Interviewer: This site on the relaxosome protein TraY from Photobacterium profundum mixes hydrophobic side chains with charged ones, so a nanobody must cover greasy surface without stranding charges away from water. Numbering is sequential along each chain.

The target is: MLNRTYMQKSKSDTYPTSHVTCFLSSFANKLLEESIGRSKRSKKKEAEIRLADHLDRYTLIPKSKCQYDSENIEYPSSHVTCFLAPTENELLDKTIVGLNPSKKQEAAKRLTEHLIEFISISELGNATKR

The starting nanobody is: QVQLVESGGGLVQAGGSLRLSCVVSGSDVRILAMGWYRQAPGKQRELVAAIIAKGLAVYVDSVKGRFTISKDNAKKTVYLQMNSLKPEDTADYFCNLIYRGLGLESVWGQGTQVTVSS

Here is the predicted structure of the unmutated complex.
């Protein structure tokens, strides 16, 4: 049990919100633009829904491998800033523990992978694989 | 370590054709997407065409109908067939691979020059 004063304050009961800027390759941005053309959502909303869905789908990398080496990332051609509700923010933070990628890099990677795998996603989070 | 080897560039007259090839070598990885980008002198690198593992292809508007991206999974190769070439297609053409390692990773090729004379 943590310090009783800490637990009584309950300051850690609700995980904070955050914003994360996803830098997108030209390819990922093209996929995102085509997706919003179909969905009619804003770029921001489309990215947020897809990032949230990816966070729900994929398990964390084993923590015993602390070092993550990501090189040769395509130079970004655009970006989108995603709001993270407490649940999504907590999931993203847990993903990067022990890997040392930046939060922005991990979010952008997850969004890019989602765009590659799924042609569409509904407002309810039902994603359709390509 | 994953490497990309590009080939097929050269000098061609306007209206001509070239076929670029990009071979994935080295470690066996789960390929998610491959694509071609180009960079003309003094300009930013831009997407030309890309293809995902499931076969969906995307193109920049300026090459639609003239260029075709394709892949050969057995040879771990992506091709760019470039038809009806124009002087404005002159650039260094770079292959890009997106693959799944521990997370999403990418690697670039060395580039192959395409020069289209008028």
């Amino acid at each position: 049990m943590l310090n009783r004063t800490y637990m009584q304050k309950s300051k850690s009961d609700t995980y904070p919100t955050s914003h994360v800027t996803c830098f997108l390759s030209s390819f990922a941005n093209k996929l995102l633009e085509e997706s919003i053309g179909r969905s009619k959502r804003s770029k921001k909303k489309e990215a947020e829904i897809r990032l949230a869905d990816h966070l729900d789908r994929y398990t964390l990398i084993p923590k015993s491998k602390c070092q993550y080496d990501s090189e040769n990332i395509e130079y970004p051609s655009s970006h989108v800033t995603c709001f993270l509700a407490p649940t999504e923010n907590e999931l993203l933070d847990k993903t990067i523990v022990g890997l040392n990628p930046s939060k922005k890099q991990e979010a952008a990677k997850r969004l890019t992978e989602h765009l590659i795998e799924f042609i569409s996603i509904s407002e309810l989070g039902n994603a359709t694989k390509r | 370590q994953v490497q990309l080897v590009e080939s097929g560039g050269g000098l061609v007259q306007a209206g001509g054709s070239l076929r670029l090839s990009c071979v994935v070598s080295g470690s066996d990885v789960r390929i998610l997407a491959m694509g071609w980008y180009r960079q003309a002198p003094g300009k930013q690198r831009e997407l030309v065409a890309a293809i995902i593992a499931k076969g969906l292809a995307v193109y920049v508007d300026s090459v639609k109908g003239r260029f075709t991206i394709s892949k050969d999974n057995a040879k771990k190769t992506v091709y760019l067939q470039m038809n009806s070439l124009k002087p404005e297609d002159t650039a260094d053409y770079f292959c890009n691979l997106i693959y799944r390692g521990l997370g999403l990773e990418s690697v670039w090729g060395q580039g192959t020059q395409v020069t289209v004379s008028s």

Designer: Every structure and effect we discuss is computed, not measured. Each trial mutates the baseline, the best design so far.

Interviewer: Take R100V/G103R/L104E/S106H in CDR3. R100 forms a salt bridge with target E113, L104 rests against target K109 and T112, and the others lack steady contacts. Would you anticipate weaker binding?

Designer: Yes, far weaker binding is predicted, with no reliable placement. Losing both the salt bridge and the leucine may matter, but neither loss is isolated.

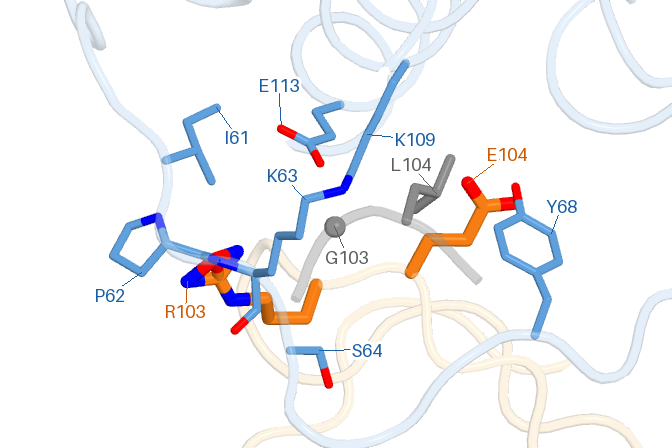
L104E and G103R near target Y68, K109 and E113, with old side chains gray, new ones orange and target residues blue. Each close-up shows one of several predicted models, with close polar atoms joined by dashes; the text counts only contacts that most of the models share.

Interviewer: Does L104N alone, replacing the leucine against target K109 and T112, leave affinity intact?

Designer: No, predicted affinity drops steeply and the pose becomes uncertain. A polar amide probably cannot replace that hydrophobic packing.

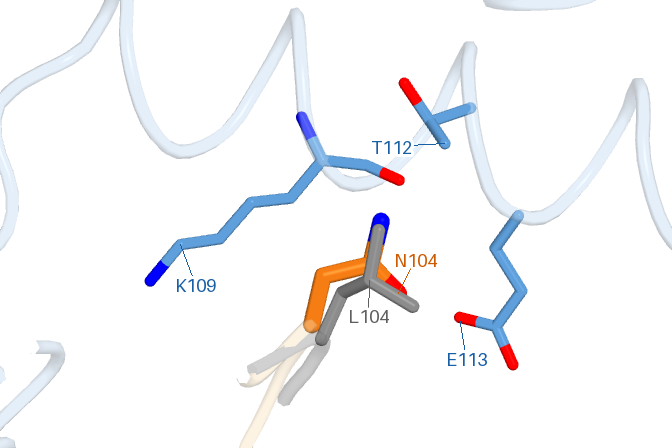
L104N, overlaid on the earlier pose, beside target K109, T112 and E113.

Interviewer: In L56Y/I98Q/L102N/G103M, I98 starts against target F27 and I116. L56 grazes target R130, L102 grazes target I61, and G103 has no steady partner. How does predicted affinity change?

Designer: It falls, and no dependable pose emerges. Placing glutamine between two hydrophobic residues is one possible cause.

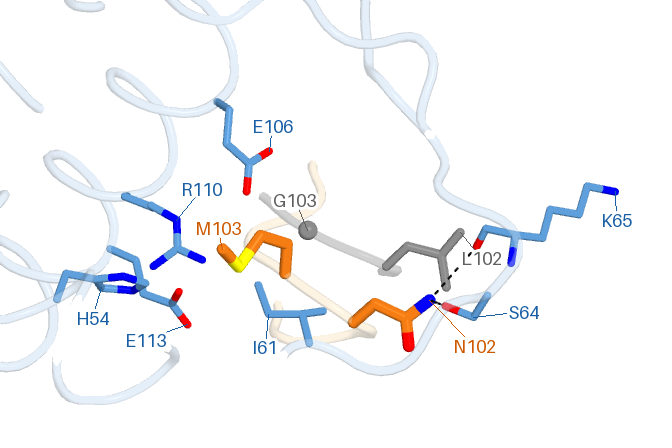
L102N and G103M near target I61, S64 and E113.

Interviewer: Consider R30H/L32F/A50V/G103D. R30 skims target E117, L32 meets target I116, A50 meets target F27, and G103 is free. Does this weaken or strengthen association?

Designer: It greatly weakens the modelled association, leaving the placement unresolved. Larger side chains at binder positions 32 and 50 may crowd the interface.

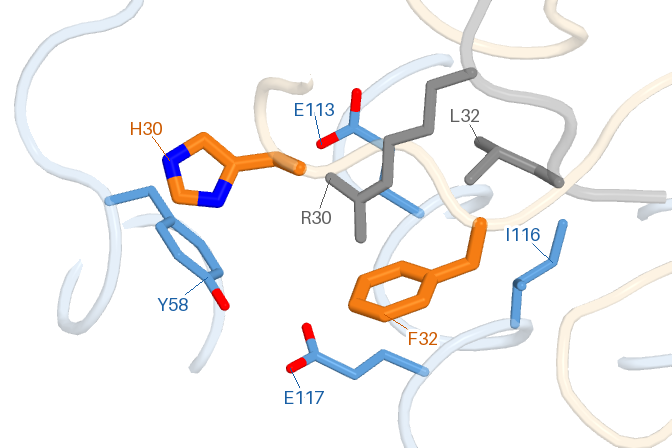
L32F and R30H near target E113, I116 and E117.

Interviewer: E105G removes a glutamate that only brushes target D69. Is binding gained or reduced?

Designer: Predicted binding is reduced, without a trustworthy pose. So faint a contact explains little, though glycine may loosen the loop.

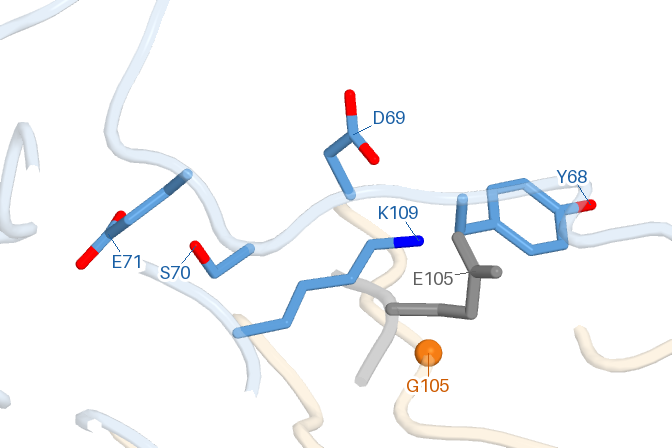
E105G near target Y68, D69 and K109.

Interviewer: L104M/E105Y replaces both the leucine on target K109 and T112 and the glutamate near target D69. Would you expect weaker binding?

Designer: No, better binding is expected, and this becomes the baseline. The pose shifts: M104 lies against target Y68, E113 and I116, with a backbone-to-backbone hydrogen bond to Y68, while Y105 meets target C66 and Q67. That packing plausibly outweighs binder R100 losing its bridge to target E113.

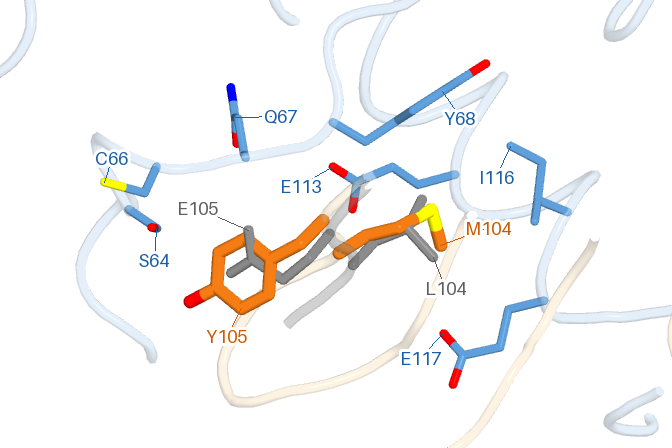
L104M/E105Y near target C66, Q67, Y68 and I116, with the old binder overlaid on the new pose.

Interviewer: K54Q/R100F/M104F/Y105F changes both newcomers, plus K54, which lies against target R130, and R100, now paired with target E117. Does affinity stay intact?

Designer: No, computed affinity drops sharply, with no credible pose. Losing the arginine's charge or forcing a rigid ring into methionine's space could be responsible.

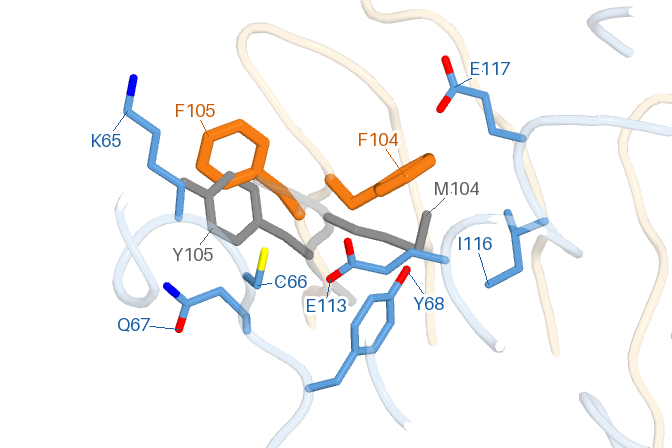
M104F and Y105F near target Q67, Y68 and I116.

Interviewer: For R30N/L32I/K54N/S106N, R30 pairs with target E117 near the like-charged K129. L32 and K54 contact target I116 and R130 respectively, and S106 grazes target Y68 and I73. Describe the change in predicted affinity.

Designer: It falls a long way. The placement is too uncertain to show why, although removing a salt bridge may contribute.

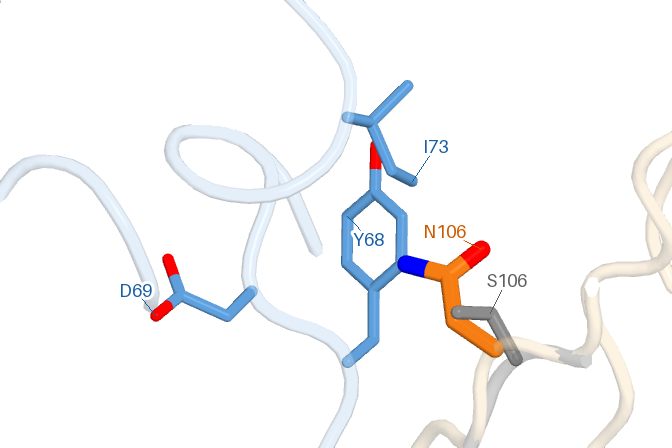
S106N, overlaid on the earlier pose, near target Y68, D69 and I73.

Interviewer: M104L restores leucine where methionine engages target Y68, E113 and I116. Does association weaken or strengthen?

Designer: It weakens greatly in the prediction. Leucine still touches target Y68 and E113 but loses I116 and the backbone hydrogen bond. Methionine's longer, flexible chain seems to fit this pose better.

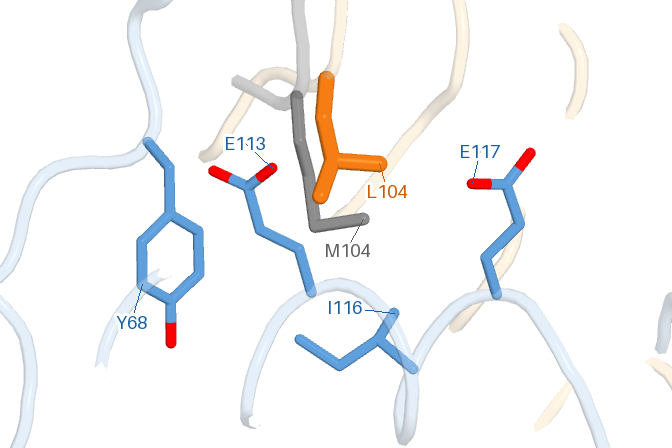
M104L beside target Y68, E113 and I116.

Interviewer: In K54D/N96M/L102E/S106T, K54 starts against target R130 and L102 has no steady contact. N96 brushes target I73, and S106 brushes target Y68 and I73. Is binding gained or reduced?

Designer: Predicted binding is gained, and all four carry forward. D54 forms a salt bridge with target R130, while T106 rests on target Q67 and hydrogen-bonds to its backbone. M96 only grazes that glutamine, E102 stays free, and binder A33 leaves target F27. The new polar pairings probably help, though neither is tested alone.

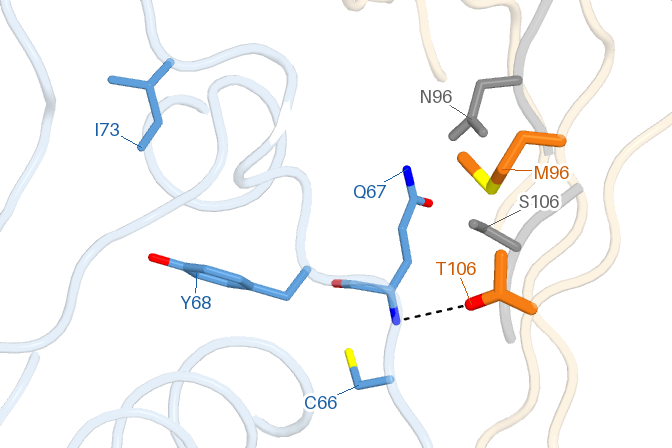
S106T and N96M near target Q67, Y68 and I73.

Interviewer: L32I/L56T alters leucines resting on target I116 and E34 respectively. Would you anticipate weaker binding?

Designer: Yes, much weaker binding is predicted. I32 keeps target I116, but T56 only skims target E34 and R130. The pose shifts, bringing binder E102 onto target P62 and taking binder I98 off target I116. Either mutation could be disturbing the hydrophobic packing.

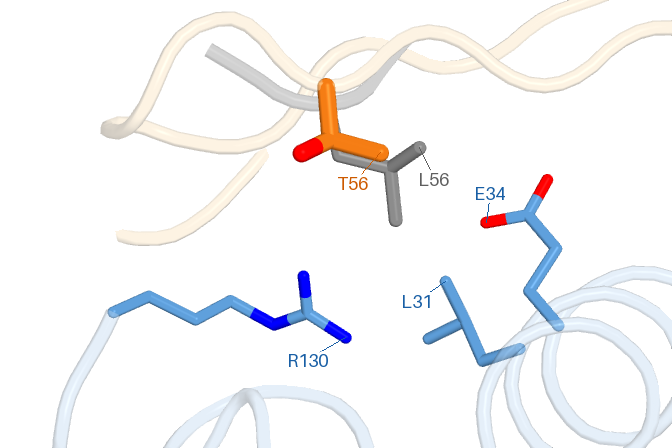
L56T near target L31, E34 and R130.

Interviewer: On this baseline, M104 sits against target E113 and I116. Does M104L leave affinity intact here?

Designer: Yes, predicted affinity is about the same, and the baseline keeps methionine. Leucine holds both contacts. Elsewhere, binder L32 gains target E117, binder R100 hydrogen-bonds to target Y58, and binder L47 loses target S26. This time there is no hydrogen bond to target Y68 to lose, which may help explain the tolerance.

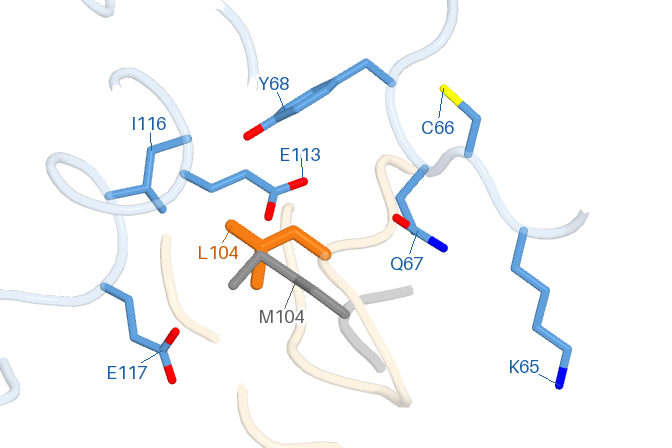
M104L near target Y68, E113 and I116.

Interviewer: V58E replaces a CDR2 valine lying against target F27 and K30. What happens to predicted affinity?

Designer: It falls heavily, although E58 keeps both contacts and adds a salt bridge to target K30. Some packing appears elsewhere, but binder L47 loses target S26 and F27, and binder Y59 loses its backbone hydrogen bond to target K30. A charge beside the aromatic ring probably costs more than the bridge repays.

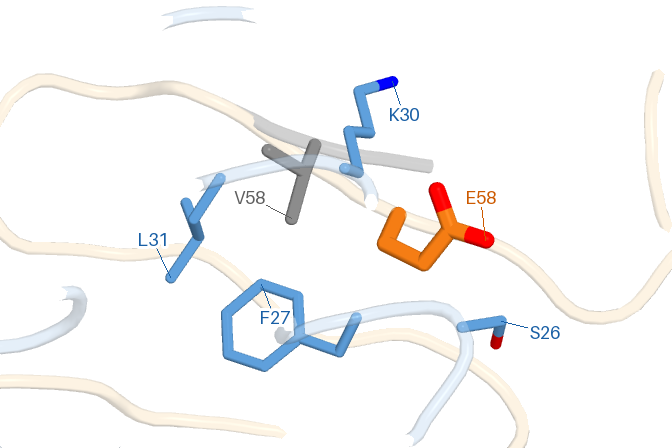
V58E beside target S26, F27 and K30.

Interviewer: With R30A/T106V, the arginine starts paired with target E117, and the threonine hydrogen-bonded to target Q67. Does association weaken or strengthen?

Designer: Neither appreciably, as modelled, so the baseline stays. A30 has no steady partner, V106 meets target Y68, and binder I98 gains target F27. Either the polar contacts are dispensable or new packing compensates.

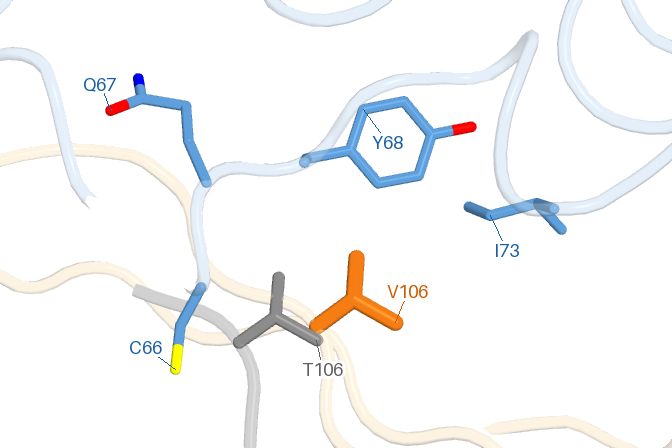
T106V near target Q67, Y68 and I73.

Interviewer: L32N makes the CDR1 residue against target I116 polar. Is binding gained or reduced?

Designer: Neither; predicted binding is essentially unchanged, and leucine stays. Asparagine still reaches target I116, suggesting this contact need not be strongly hydrophobic.

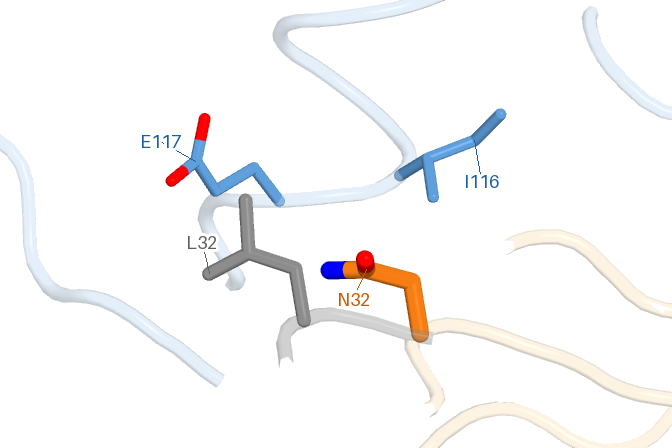
L32N beside target I116 and E117.

Interviewer: I52T shrinks a CDR2 residue touching target F27, L31 and R130. Would you expect weaker binding?

Designer: No, better binding is predicted, making this the baseline. T52 keeps only target R130, and binder D61 loses a salt bridge to target K30, but binder A33 and I98 both gain target F27. The smaller side chain may let them settle around the ring.

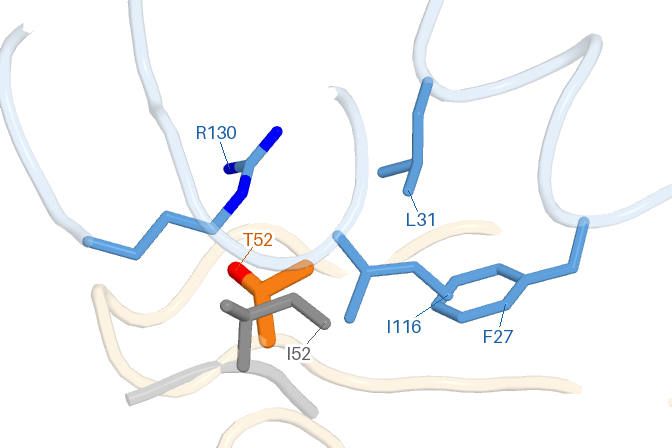
I52T near target F27, L31 and R130.

Interviewer: In A53I/Y59R/I98L/R100P, A53 touches target R130 and Y59 has a backbone hydrogen bond to target K30. I98 spans target F27 and I116, and R100 pairs with target E117. Is affinity preserved?

Designer: No, predicted affinity drops severely. In a shifted pose, I53 keeps its partner, L98 loses target F27, and R59 and P100 lack steady contacts. Binder R30 also lets go of target E117. Losing both bridges to that glutamate may contribute, as may proline's constraint on CDR3.

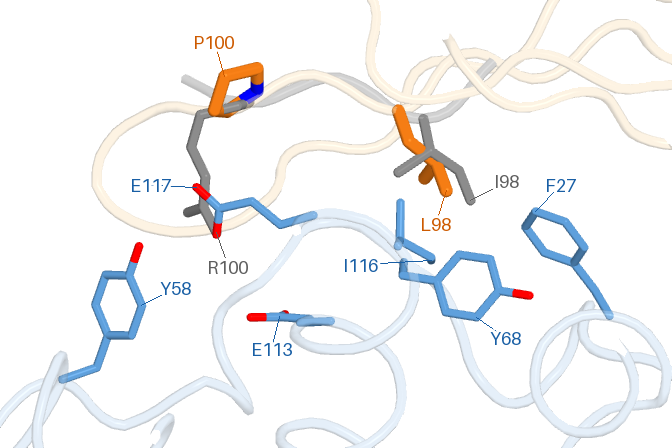
I98L and R100P near target F27, I116 and E117.

Interviewer: For D54K/E102L/M104L/Y105G, D54 touches target I119 and pairs with target R130, while E102 grazes target P62. M104 lies on target E113 and I116, and Y105 on target S64. How does predicted affinity change?

Designer: It falls steeply, and the pose moves. K54 loses the salt bridge, L102 still grazes target P62, L104 trades target I116 for K109, and G105 merely brushes target C66. Charge reversal and lost packing are both plausible causes.

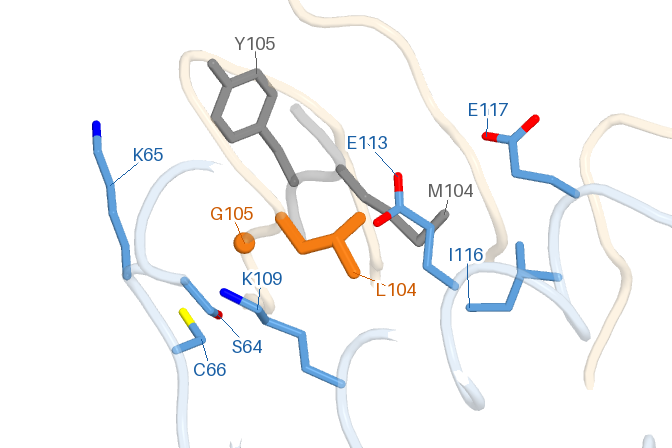
M104L and Y105G near target S64, K109, E113 and I116.

Interviewer: Which design comes out best overall?

Designer: The one carrying I52T/K54D/N96M/L102E/L104M/E105Y/S106T. It has a confidently modelled interface and is predicted to bind far better than the start.

Its sequence is: QVQLVESGGGLVQAGGSLRLSCVVSGSDVRILAMGWYRQAPGKQRELVAAITADGLAVYVDSVKGRFTISKDNAKKTVYLQMNSLKPEDTADYFCMLIYRGEGMYTVWGQGTQVTVSS

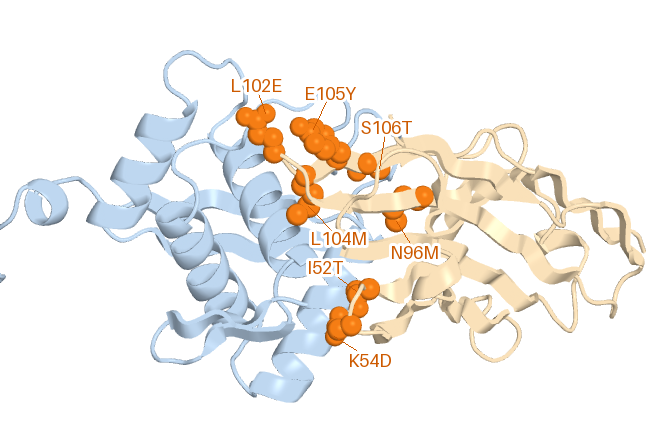
The final complex, with target pale blue, binder pale orange and side chains that differ from the start as orange spheres.

Interviewer: What does this target want from a binder?

Designer: The predictions favor nonpolar cover for target F27 from binder A33, L47, A50, V58 and I98, with threonine preferred to isoleucine at nearby position 52. In CDR3 they favor a hydrophobic residue at 104 that reaches target I116, methionine more dependably than leucine, together with tyrosine at 105. Around that core, binder D54 complements target R130 and binder R100 complements target E117, though neither is tested alone.

They disfavor glutamate at binder position 58 even with a salt bridge, and asparagine at 104 or glycine at 105 in the starting loop. Position 32 tolerates asparagine, so the cost of polarity appears to depend on where it sits.